# Substitutions in a minibinder against peptide deformylase

The surface this binder covers is mostly loops, bordered by a short stretch of strand and parts of helices, and it mixes acidic and polar side chains with aromatic and aliphatic ones. It belongs to peptide deformylase from Campylobacterota. The binder has 83 residues in three helices, with the second making most of the contacts.

Target sequence: MILEIVKYPDNRLKHKSTEIENFDDELHSFLDDMRETMIARNGIGLAGVQVGILKRVFIINIPNEENEYSDENLLEVINPKIVEKYGNTSYEEGCLSIPEYFETVQRAEKIDVSFFDRHGNEQRKRLSGLHAIAFQHEFDHLNGRVFVERISYMKKRKFEKEWKKRIRE

Starting binder: SRREERRAAAELRKLQRKAKRAERAVARNGNVGQLIFLIQRLKRFLRENEGNPELAKEIKELIKQLLRAIRRARRRERAREQQ

The two are predicted to dock like this:
């Protein structure tokens, strides 16, 4: 099922999500809907709060070099932790909840993470590149933080002015 | 509306400039991640503008250009690995 995307400045995007306690068919159905929704929107990541479910879950699926989604690249992330961060990089990010706005954000270059898969099995990974950037972006959503909160003050002021005009139109 | 069409045309020109910059960077460093992202961004843009056939055609052409750039970068990567 294609779920509706929660749009900035909806108050739900500001709330901290709660942990998943049951790794059950409801969770699996929700993850399947999130995957379908993200692909239909040409996203590379989607957090539960962005579809109105304030649980600590997100997915990442970065298309391959032929620009195709593959299930083998799907990362389902439940109750994540960022254990350690290394280095610094910058990337022009966008968000399905803030359509048509893109801006450069600074992120850690590499991260060590832990999380659970849909069956409750613990996963530990070191991520770099696009996966590291995407994980940190989606992790912020679980803590009620959108990427425009990580850009410079001057750019944030400009964003807020432009966004107010867009909403009124 | 005409306002929305003018805004979309300006956005396409912006994306064309970003694509040109990204292709140059990929030619230097081989990192196709920026091109993958731009193609996803262009696919969303295409869906939102399917009602404008001329703009849709230009978006599709830019996507094809970026896919060729990815293929070129992959060929260079494979050749380097064989040396």
């Amino acid at each position: 099922m294609i779920l509706e995307i929660v749009k900035y400045p909806d108050n739900r995007l500001k709330h901290k999500s709660t942990e998943i306690e049951n790794f059950d068919d409801e969770l699996h159905s929700f993850l399947d809907d999130m995957r379908e929704t993200m692909i239909a929107r040409n996203g590379i990541g989607l957090a539960g709060v962005q579809v109105g479910i304030l649980k600590r879950v997100f997915i990442i699926n970065i298309p391959n070099e032929e620009n195709e989604y593959s299930d083998e690249n799907l990362l389902e992330v439940i109750n994540p932790k960022i254990v350690e961060k290394y280095g610094n990089t910058s990337y022009e990010e966008g968000c399905l909840s803030i359509p048509e706005y893109f801006e450069t954000v600074q992120r850690a270059e590499k991260i060590d993470v832990s999380f659970f898969d849909r069956h409750g099995n613990e996963q530990r990974k070191r991520l770099s590149g696009l996966h590291a950037i995407a994980f940190q972006h989606e992790f912020d959503h679980l803590n009620g933080r959108v990427f425009v909160e990580r850009i410079s003050y001057m750019k944030k002021r400009k964003f807020e002015k432009e966004w107010k005009k867009r909403i009124r139109e | 509306s005409r306002r929305e069409e003018r805004r979309a045309a300006a956005e396409l020109r912006k994306l064309q400039r970003k694509a040109k910059r990204a292709e140059r960077a990929v030619a230097r460093n081989g990192n196709v991640g920026q091109l993958i992202f731009l193609i996803q961004r262009l696919k969303r843009f295409l869906r939102e503008n399917e009602g404008n056939p001329e703009l849709a055609k230009e978006i599709k052409e830019l996507i094809k250009q970026l896919l060729r750039a990815i293929r070129r970068a992959r060929r260079r990567e494979r050749a380097r690995e064989q040396q």

Every structure here is computed, and every verdict on binding comes from a prediction about the interface, with nothing measured. Each variant is compared with the parent sequence, meaning the best design up to that point.

## E48R

What does reversing a charge in helix 2 do? E48R is predicted to strengthen binding, and it enters the parent sequence. The old glutamate sits near the target's E100, like charge against like. Arginine lies against E100 and forms a salt bridge, probably turning repulsion into attraction. The binder's F37 also gains contact with the target's F102.

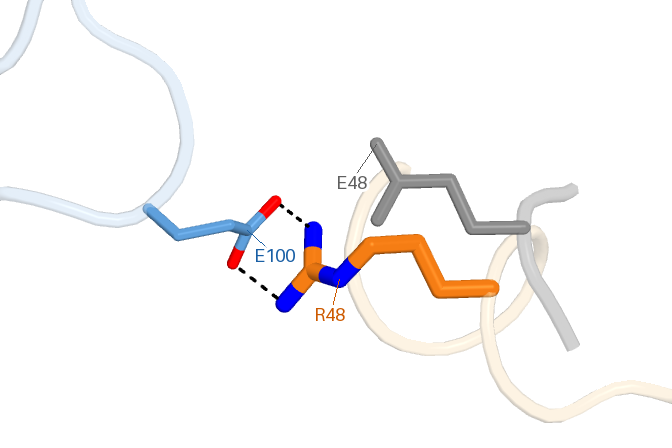
E48R beside the target's E100, with the old side chain gray, the new one orange and target residues blue. These views use one predicted model apiece and draw its polar contacts as dashes; the discussion ignores those that don't recur across predictions.

## N31D

How does an acid fare in the loop before helix 2? N31D gives a predicted gain and is carried forward. Asparagine has no lasting target contact, whereas aspartate hydrogen-bonds to the target's Y91, plausibly because a carboxylate is a stronger acceptor. The binder's I36 also picks up the target's L130.

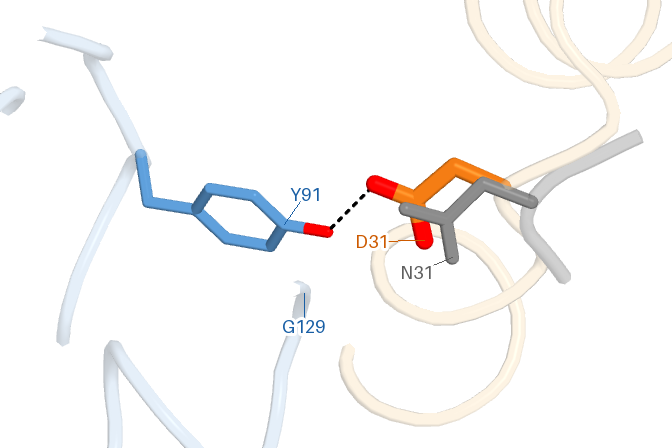
N31D with the target's Y91 and G129.

## K43R

Are lysine and arginine interchangeable at this helix 2 position? With K43R, predicted binding is weaker. Both side chains only graze the target's N42 and N67, so the contacts leave the difference unexplained.

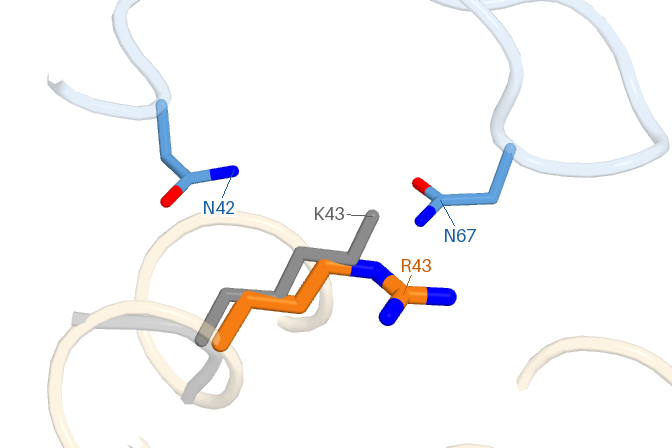
K43R with the target's N42 and N67.

## D31I

What happens with a hydrophobic residue in the loop? D31I brings a large predicted loss. Isoleucine gives up the hydrogen bond to the target's Y91 and finds no stable contact, and the binder's I36 leaves L130. New contacts from the binder's R7, F37 and K43 do not compensate. The position appears to favor a good hydrogen-bond acceptor.

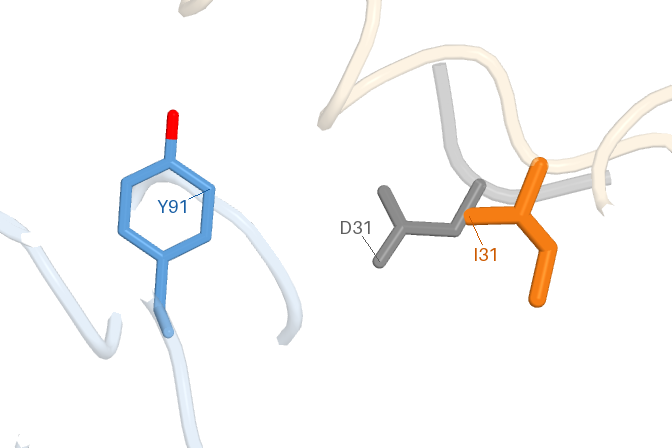
D31I with the target's Y91.

## Q34W

How does a large aromatic fare early in helix 2? Q34W is predicted to weaken binding greatly. Like glutamine, tryptophan rests against the target's Y91, and its backbone adds a hydrogen bond to that residue. These contacts do not account for the loss, though the rigid ring may be hard to accommodate.

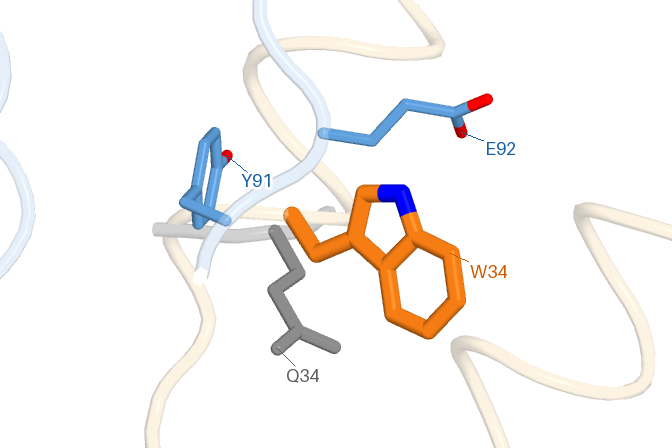
Q34W with the target's Y91 and E92.

## I39M

What follows from a longer, unbranched side chain in helix 2? The predicted effect of I39M is negative. Both residues lie against the target's N67. Methionine's flexibility could be a cost, since it gains no new partner.

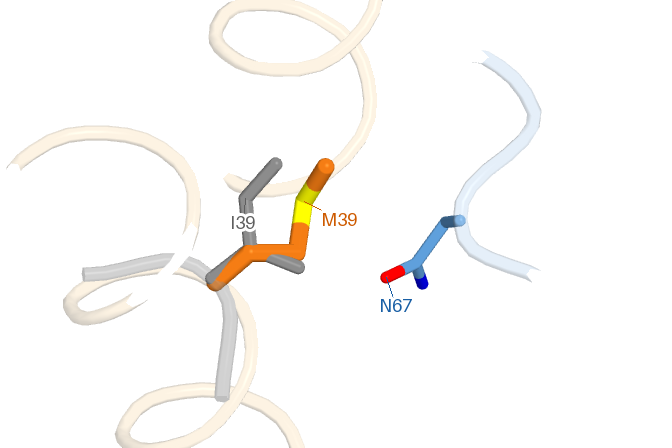
I39M with the target's N67.

## G33N

What does giving this helix 2 glycine a side chain do? G33N yields a predicted loss. Glycine skims the target's Y91 and L130, while asparagine presses against L130. The binder's F37 gains Y91, but Q34 loses Y91 and I36 loses L130, suggesting that the added bulk displaces its neighbors.

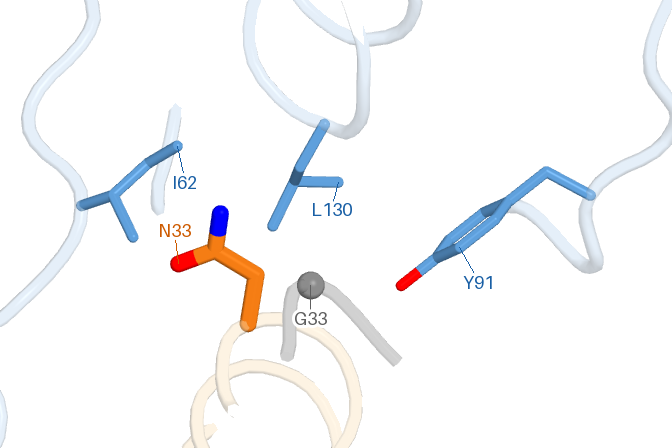
G33N with the target's I62, Y91 and L130.

## Q40F

How does a ring compare with an amide in the middle of helix 2? Predicted binding is much weaker with Q40F. Glutamine hydrogen-bonds to the target's N67 and Y69. Phenylalanine touches N42, G43, I44, P63 and Y69 but cannot make those bonds, and the binder's R47 loses its bond to N42. Broader contact seems a poor trade for a fitted polar group.

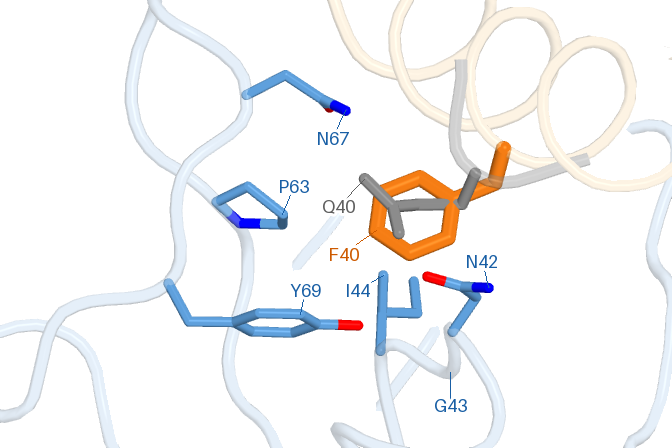
Q40F with the target's N42, G43, I44, P63, N67 and Y69.

## R74E

What does a charge reversal do in helix 3? R74E leaves predicted binding about the same, and the parent sequence stands. Either residue rests against the target's E65, with glutamate now bringing a like charge close. Solvent may screen the repulsion here.

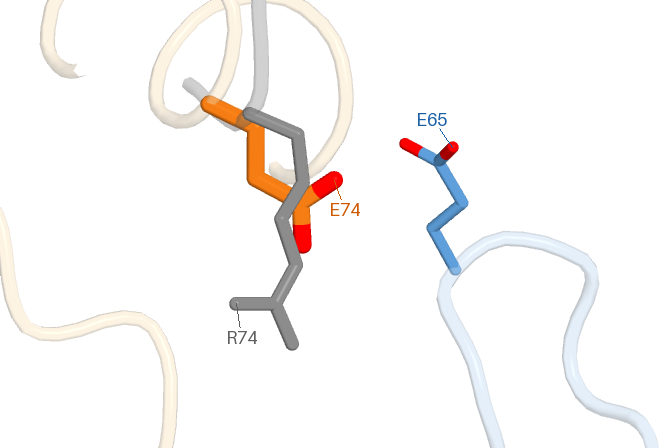
R74E with the target's E65.

## I39V

What comes of shortening this helix 2 isoleucine? The predicted effect of I39V is neutral, and it is not kept. Valine preserves the contact with the target's N67. Set beside methionine, this suggests that a compact, branched shape matters more than length.

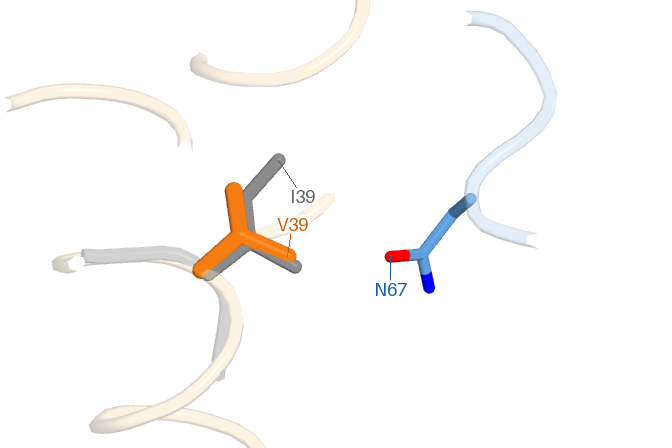
I39V with the target's N67.

## E23I

What if an acid in helix 1 becomes hydrophobic? E23I makes no appreciable difference to predicted binding and is left behind. Neither residue has a persistent contact with the target, which probably explains the indifference.

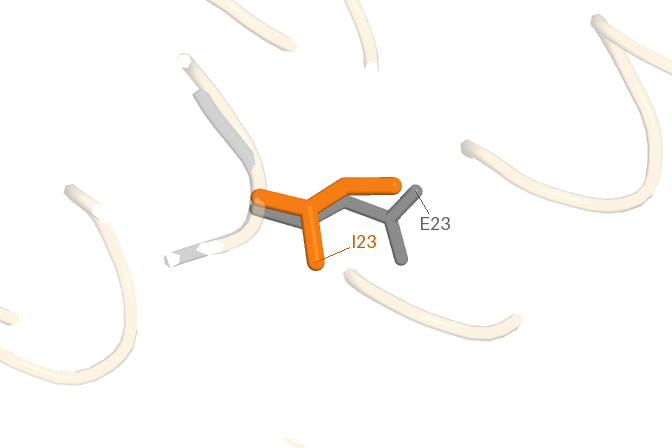
E23I, with no target residue near enough to be drawn.

## I36L

Does moving a branch point matter in helix 2? I36L causes a large predicted loss. Isoleucine nestles against the target's I62 and L130, whereas leucine only brushes I62, P63 and N64. The two are equal in size and similarly hydrophobic, so shape is the likely cause.

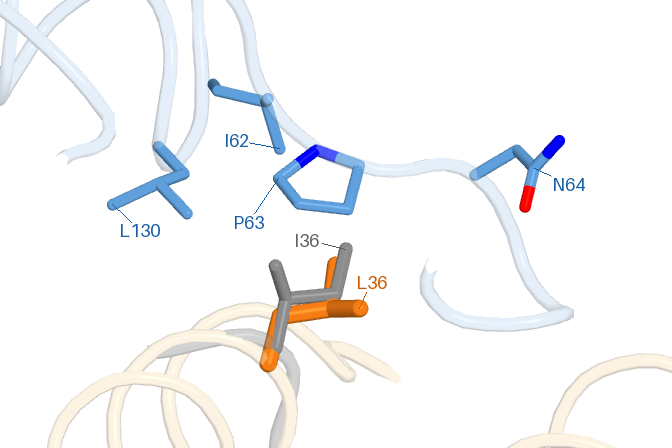
I36L with the target's I62, P63, N64 and L130.

## Q40R

How does a long, charged hydrogen-bond donor fare in mid-helix 2? Q40R is predicted to weaken binding sharply. Arginine retains bonds to the target's N67 and Y69, adds one to N42, and lies against N42, I44, P63 and Y69. The binder's R47 again loses its bond to N42. Missing hydrogen bonds therefore cannot explain both losses at position 40, and excess bulk is the more plausible shared cause.

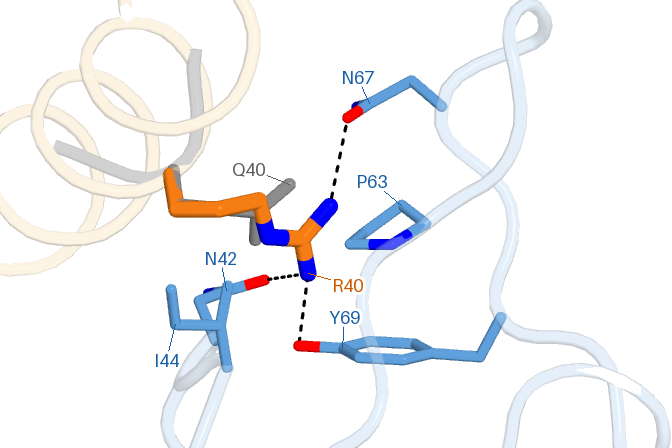
Q40R with the target's N42, I44, P63, N67 and Y69.

## Q34A

What does trimming this helix 2 glutamine do? The predicted effect of Q34A is negative, though less so than that of tryptophan. Alanine makes a backbone hydrogen bond to the target's Y91 but no longer lies against it, and the binder's R47 lets go of N42. Glutamine may offer the reach that alanine lacks without the bulk of tryptophan.

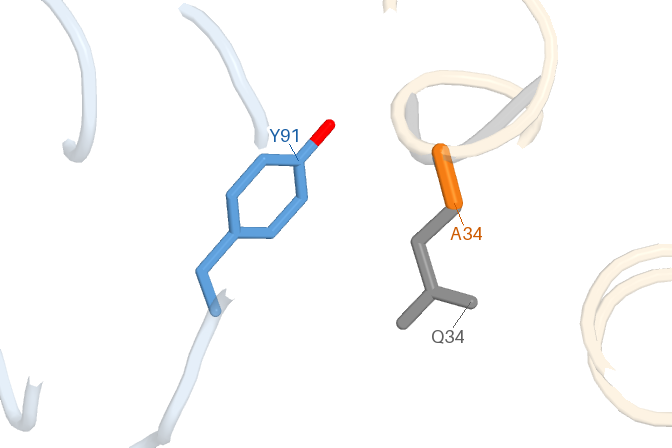
Q34A with the target's Y91.

## R44Q

What follows when an arginine in helix 2 becomes a neutral amide? With R44Q, predicted binding is stronger, and the substitution joins the parent sequence. Arginine lies against the target's N42 and hydrogen-bonds to its backbone. Glutamine bonds to the backbones of both N42 and the target's R41, and may also help by removing positive charge near that arginine.

The binder's F37 gains contact with the target's I44. Meanwhile, I36 leaves L130, and R47 loses its N42 bond and sits near the like charge of the target's R41. Since this variant improves anyway, those same lost contacts are unlikely to explain the earlier setbacks alone.

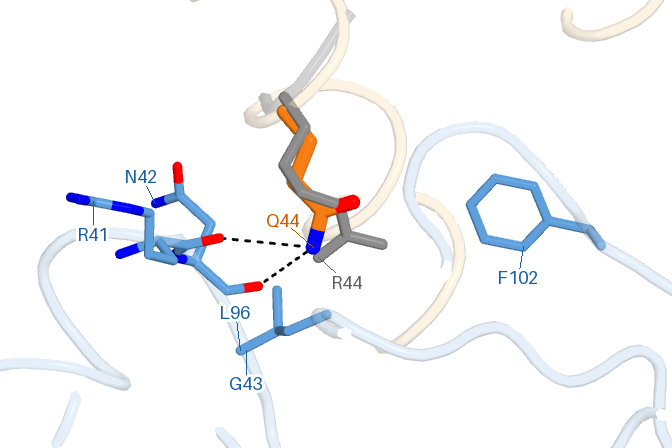
R44Q with the target's R41, N42, G43, L96 and F102.

## E23K

What does a charge reversal do in helix 1? Predicted binding is essentially unchanged by E23K, which is not retained. Lysine, like glutamate and isoleucine, makes no lasting target contact here.

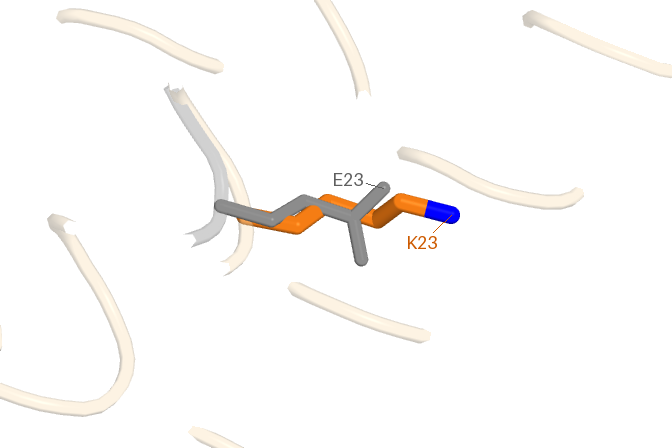
E23K, with no target residue in range to be drawn.

## N31D+R44Q+E48R

The best design combines these substitutions. Its predicted binding is far stronger than that of the starting binder, and its interface is modelled with confidence.

Final binder: SRREERRAAAELRKLQRKAKRAERAVARNGDVGQLIFLIQRLKQFLRRNEGNPELAKEIKELIKQLLRAIRRARRRERAREQQ

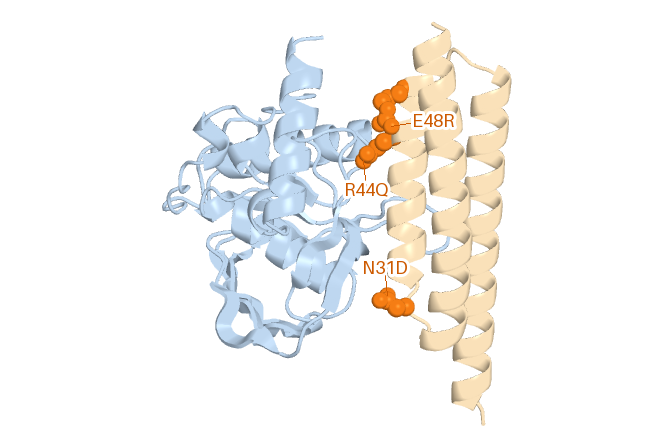
The whole final complex, with the target pale blue, the binder pale orange and side chains that differ from the start as orange spheres.

## What the target wants from a binder

The predictions favor an interface carried by helix 2, with a nonpolar center. Binder I36 meets the target's I62, and binder F37 meets its I44, E93 and F102. Position 36 prefers isoleucine's particular shape, while F37 is never varied.

Around that center, the models favor moderately sized amides: Q34 against the target's Y91, Q40 bonding to Y69 and the N42 backbone, and Q44 bonding to the backbone of the target's R41 and N42. Aspartate is preferred at binder position 31, although its bond to Y91 is not among the final model's steady contacts.

Positive charge is favored at position 48, opposite the target's E100. The binder's K18 and R41 pair with the target's E92, and R71 pairs with E66, though none of these is tested by substitution. R74 pairs with the target's E65, yet position 74 tolerates a charge reversal, as does the noncontacting position 23.

The predictions argue for keeping glycine at 33, lysine at 43 and isoleucine or valine at 39. Above all, they argue against isoleucine at 31, leucine at 36 and bulky side chains at 34 or 40, even when the extra bulk appears to add contacts.